Stepwise mutation of a nanobody against ribosomal protein uL29

The target was large ribosomal subunit protein uL29 from a Candidatus Woesearchaeota archaeon.

Target sequence: MSRAMREIRSQSREELAKGLADLRKEMIKLGAERAKGAALKNPGEIARSRRAISRIMLALSEKEASAKHA

Starting nanobody, numbered sequentially along the chain: QVQLVESGGGPVEAGGSLRLSCAASGRTAIAAYMAWFRQAPGKEREFLSVLFVIGGSTSIADSVKGRFTMSRDPAKITVYLQMNGLKPEDTAVYYCAATNNWEVEDVDDPSQYADWGQGTQVTVSS

The predicted pose of the binder on its target:
């Protein structure tokens, strides 16, 4: 398990939801900057951020499943 | 993409305490990790602590565990390094660093961090 996935799984639902919302807001901003022709400093930044979003969503799904089995 | 400015350094007597601040601006919401390093004269940069931006969980290097604590304000725009029980060997320039690489494994490796502050000097006298 990657370090990032370990860290994400250790966070509360509230902290994950906040981080997800923050990341999504930044992704919209980056998309708008690219549409205006701005060059990204790190070209892999969008791809890495999308993967982080997916990992956060997975962890939130796992927490919901665990709560139902409690 | 993240601009970092350290503050709070200065002279302090042995056994004393300081709290360093790192003000972050720019695209702070997409940073994955923020970290503190230090560099004493004639030595390489030394990892002190790292904070995972989502949730704010932290890890501390063994060499300073029990004396140094990393934290963050609730607004996520400032991180701190609380330093207690300071010793002359803690004298160094202290740096704040950030990375937006969510795939990093070696968080204690300075080369993993793209954004650095200018540093703040801490001088511990006996």

All structures were computer models, and their effects on binding were predicted rather than measured.

The first step, S59W/V107Q, made predicted binding weaker. Val107 in the nanobody's CDR3 had packed against target Arg3, which Ser59 in CDR2 only grazed. The variant could not be placed reliably, so neither mutation could be singled out, and the starting design remained the running best.

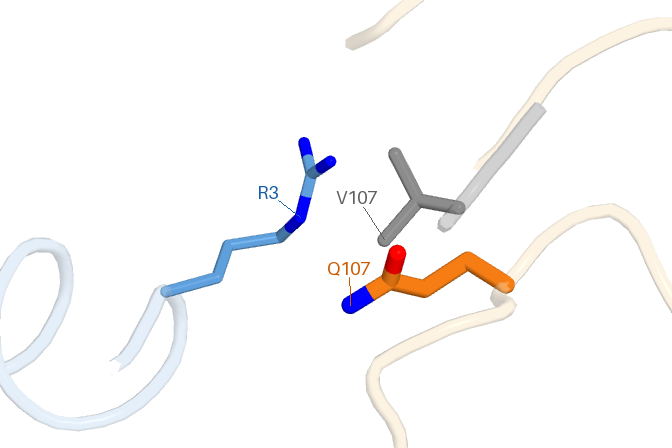
V107Q beside target Arg3, with the old side chain in gray, the new one in orange and target residues in blue. These views use one predicted model apiece and draw its polar contacts as dashes; the text follows the consensus of the predictions, so the two can differ.

S57T/S111R was favored by the calculation and became the running best. In CDR2, Thr57 kept the serine's hydrogen bond to target Glu7, while CDR3 position 111 made no stable contact before or after. Threonine's branching may have steadied the loop, but the contacts did not explain the gain.

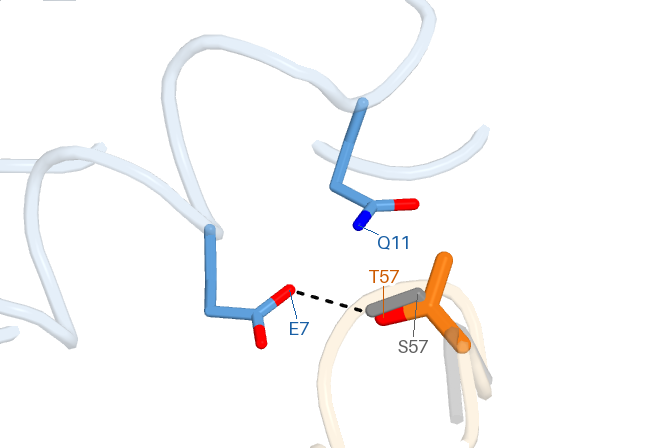
S57T with target Glu7 and Gln11.

F52H/T57S brought a large predicted loss and was discarded. Phe52 in CDR2 had lain against target Glu7 and Ile8, and the variant had no dependable binding mode. Since Ser57 had been compatible with the starting interface, the smaller, more polar histidine was the likelier cause.

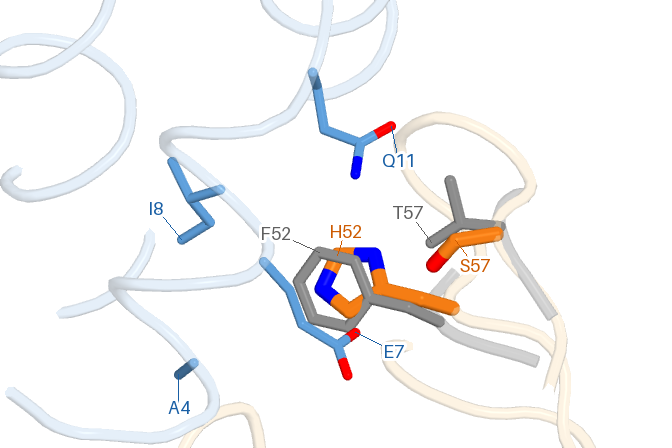
F52H/T57S with target Ala4, Glu7, Ile8 and Gln11.

I30L, in CDR1, was predicted to be neutral, and isoleucine was retained. Leucine still packed against target Glu26 and Glu45 but no longer against Leu23, suggesting some latitude in the shape of this aliphatic side chain.

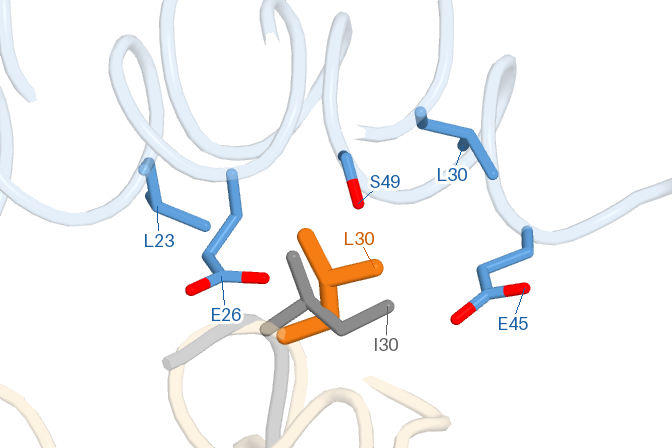
I30L among target Leu23, Glu26, Leu30, Glu45 and Ser49.

S59G/V104P was strongly disfavored by the calculation and was dropped. Ser59 and CDR3 residue Val104 had only brushed target Arg3, yet the variant's placement became uncertain. Glycine loosens a backbone and proline constrains it, so altered loop shape was a plausible cause.

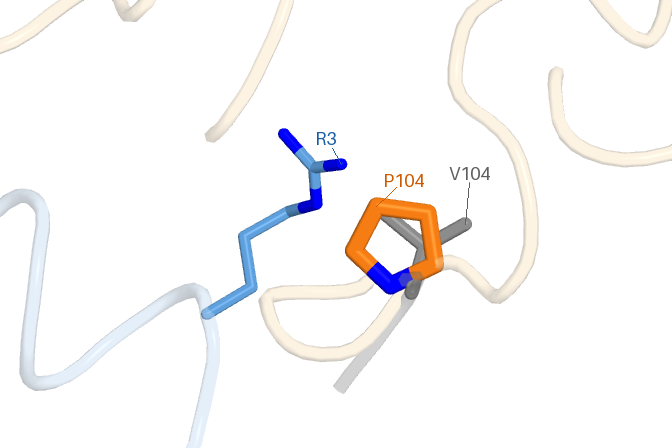
V104P near target Arg3.

N100T, in CDR3, was predicted to strengthen binding and was carried forward. In the running best, Asn100 had hydrogen-bonded to target Arg48, whereas Thr100 both hydrogen-bonded to and packed against target Glu45. Arg48 meanwhile gained a hydrogen bond from nanobody Asn101 and packing from Glu103. Threonine's hydroxyl and methyl groups apparently suited the glutamate while leaving the arginine to neighboring residues.

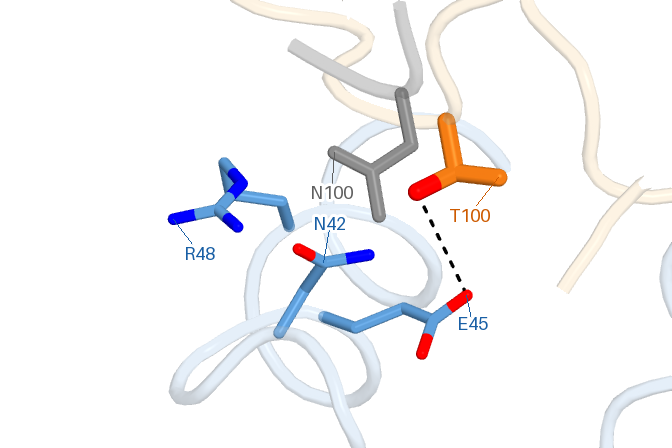
N100T with target Asn42, Glu45 and Arg48.

With V107W, predicted binding was much weaker, and valine stayed. Its packing against target Arg3 gave way to a complex that could not be modelled with confidence. The bulky indole may not have fitted a site suited to a compact side chain.

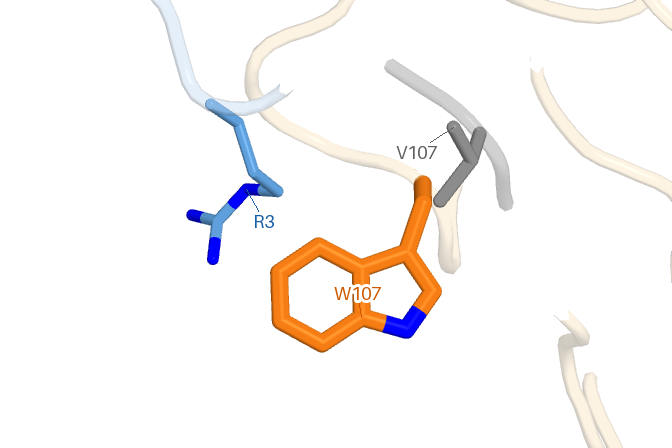
V107W beside target Arg3.

F52R was predicted to be highly deleterious and was rejected. Although arginine could in principle pair with target Glu7, no convincing arrangement emerged. A flexible, charged chain was presumably a poor substitute for the phenyl ring against Glu7 and hydrophobic Ile8.

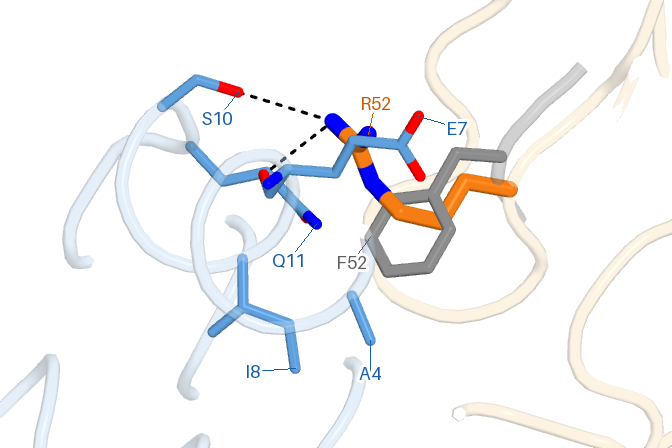
F52R with target Ala4, Glu7, Ile8, Ser10 and Gln11.

E105W, in CDR3, gave a large predicted loss and was set aside. Glu105 had hydrogen-bonded to the backbone of target Arg3, but tryptophan found no lasting contact. Nanobody Asn101 also lost its bond to target Arg48, although Arg27 gained packing on target Glu26. The carboxylate probably anchored the loop near the start of the target's first helix, where backbone amides tend to be exposed.

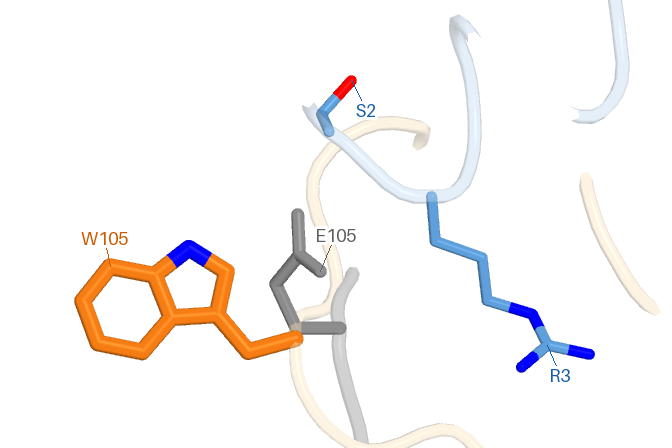
E105W near target Ser2 and Arg3.

Y33R/I54T was predicted to weaken binding greatly and was not kept. Tyr33 in CDR1 had packed against target Arg3. Ile54 in CDR2 had nestled among target Gln11, Leu16, Gly19 and Ile56, with a backbone hydrogen bond to Gln11. The variant could not be positioned reliably, perhaps because of repulsion between the arginines, lost hydrophobic packing, or both.

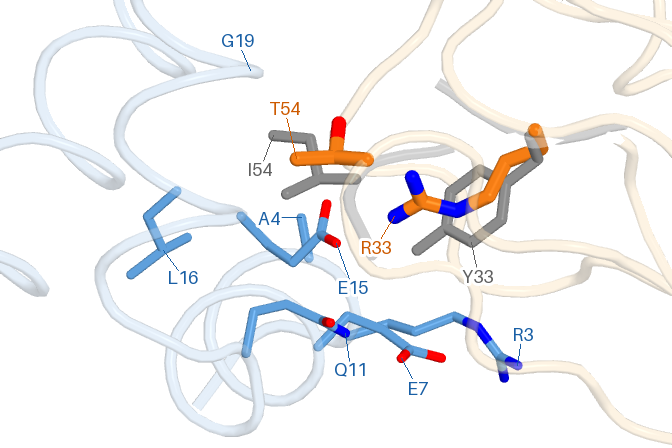
Y33R/I54T laid onto the earlier design's pose, with target Arg3, Ala4, Glu7, Gln11, Glu15, Leu16 and Gly19.

Y33F/I54T was also strongly disfavored, leaving the running best unchanged. Phe33 still packed on target Arg3 and reached Ala4, but Thr54 retained only Gly19 of the isoleucine's partners. Nanobody Asn101 and Glu103 lost contact with target Arg48, and new contacts elsewhere, including a hydrogen bond from Ser59 to target Arg3, did not compensate. This pointed to threonine being too small and polar for the hydrophobic patch, although removal of the tyrosine hydroxyl may have contributed.

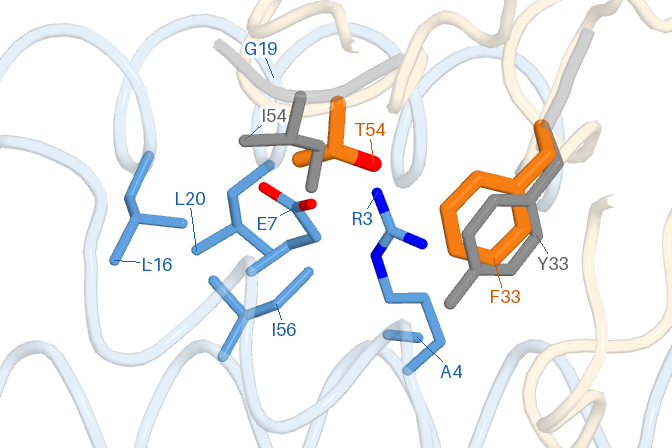
Y33F/I54T with target Arg3, Ala4, Glu7, Leu16, Gly19, Leu20 and Ile56.

For F52L, the predicted loss was large, and phenylalanine was retained. Leucine preserved hydrophobic character but yielded no trustworthy model of the complex. Taken with the histidine and arginine variants, this suggested that the target surface at Glu7 and Ile8 called for a broad, flat, nonpolar ring.

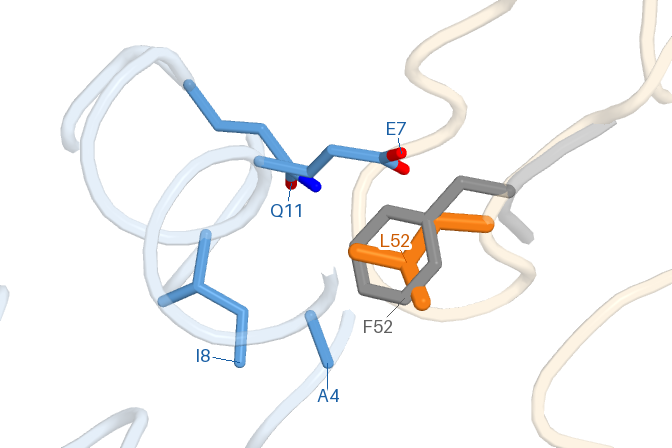
F52L with target Ala4, Glu7, Ile8 and Gln11.

G56S/T57K, in CDR2, was predicted to be deleterious and was abandoned. Ser56 skimmed target Gln11 and Glu15, where glycine had made no stable contact. Lys57 packed against target Glu7 and formed a salt bridge with it, replacing the hydrogen bonds that Thr57 by then made to Glu7 and Gln11. Elsewhere, nanobody Arg27 left target Leu30 and Asn101 left target Arg48. The new charge pair apparently did not offset these losses.

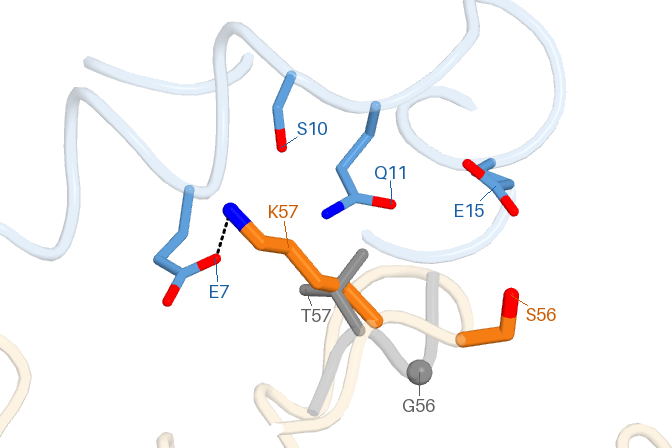
G56S/T57K with target Glu7, Ser10, Gln11 and Glu15.

Y33V made predicted binding far weaker and was discarded. Without the tyrosine against target Arg3, the nanobody's position was poorly defined. An aromatic face can support an arginine's guanidinium group, and valine probably offered neither the surface nor the reach.

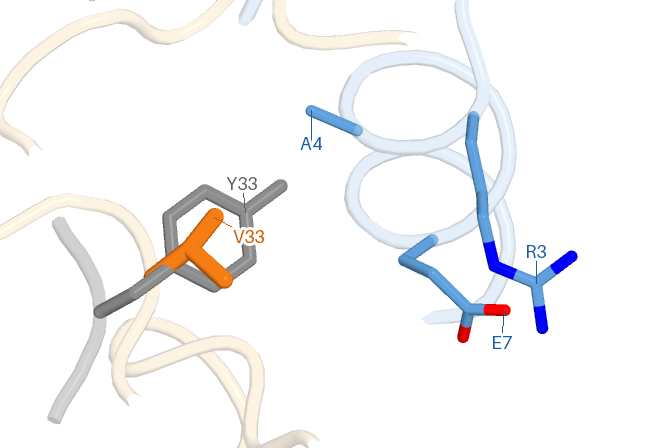
Y33V with target Arg3, Ala4 and Glu7.

V53T/A114L produced a predicted gain and became the running best. In CDR3, Ala114 had scarcely reached target Lys41 and Asn42, whereas the longer leucine packed against Asn42 in that target loop. CDR2 position 53 had no persistent contact in either form. The added packing offered the simplest explanation, but neither mutation was tested alone.

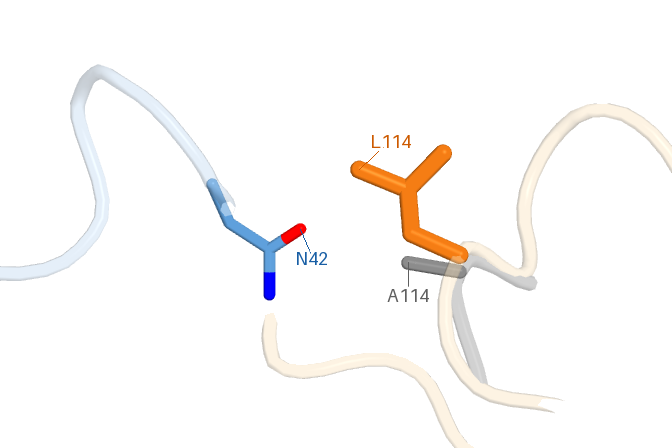
A114L beside target Asn42.

R27T/T100S was predicted to weaken binding sharply and was rejected. Arg27 in CDR1 had packed on target Glu26 and Leu30 and formed salt bridges with Glu26 and Glu33, all of which the short, neutral threonine lost. Ser100 still packed on target Glu45 but lacked the hydrogen bond. Nanobody Tyr33 also lost a hydrogen bond to target Arg3, while Trp102 gained packing on target Arg48. Either mutation could have contributed.

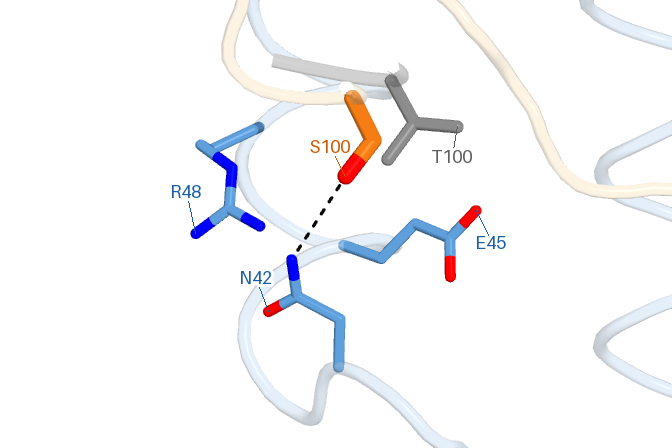
T100S with target Asn42, Glu45 and Arg48.

R27W was heavily disfavored by the calculation and was not adopted. Tryptophan kept the packing on target Leu30 but could form no salt bridges. Nanobody Ala29, Ile30 and Ile54 lost packing on target Asp22, Glu45 and Leu16, respectively, despite gains elsewhere such as a salt bridge from Glu105 to target Arg6. Bulk alone thus seemed unable to replace a positive charge on this acidic stretch of helix.

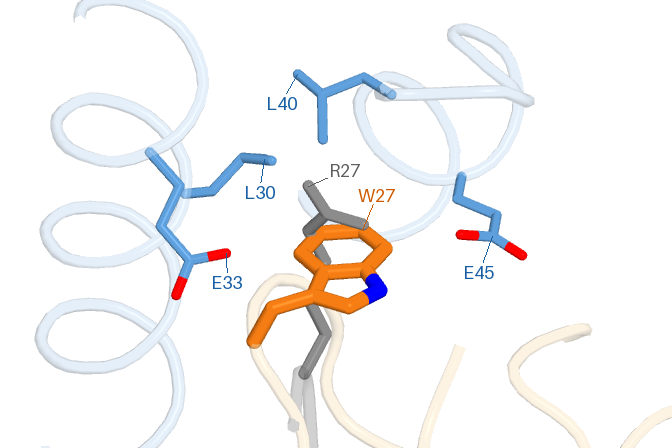
R27W with target Leu30, Glu33, Leu40 and Glu45, the old binder laid onto the new pose.

The best design overall carried V53T/S57T/N100T/S111R/A114L. Its predicted binding was much stronger than that of the starting nanobody, and its interface was modelled with moderate confidence.

Final sequence: QVQLVESGGGPVEAGGSLRLSCAASGRTAIAAYMAWFRQAPGKEREFLSVLFTIGGTTSIADSVKGRFTMSRDPAKITVYLQMNGLKPEDTAVYYCAATTNWEVEDVDDPRQYLDWGQGTQVTVSS

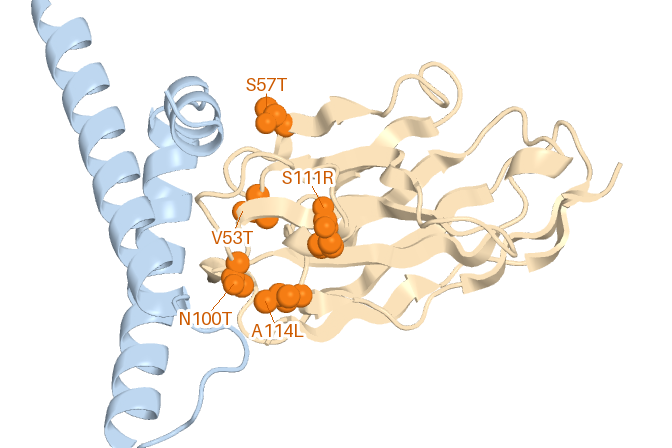
The final complex, with the target in pale blue, the nanobody in pale orange and side chains differing from the start as orange spheres.

Against this target, the predictions favored nonpolar packing flanked by complementary charges. On the nanobody, this meant phenylalanine at 52 against target Glu7 and Ile8, probably isoleucine at 54 against Leu16 and Ile56, and an aromatic residue at 33 with compact valine at 107 around Arg3. Position 30 accepted isoleucine or leucine. The favored polar contacts were Arg27 with target Glu26 and Glu33, Glu105 with the Arg3 backbone, and Thr100 with Glu45. Thr57 and Leu114 were favored only as members of pairs. Nanobody Trp102, against target Leu23 and Ala52, and Glu103 and Asp115, paired with target Arg51/Arg55 and Lys41, also supported the modelled interface but were never varied. The calculations argued against replacing Phe52, shrinking Tyr33, putting tryptophan at 27, 105 or 107 and, less certainly, making position 54 polar or introducing glycine at 59 together with proline at 104.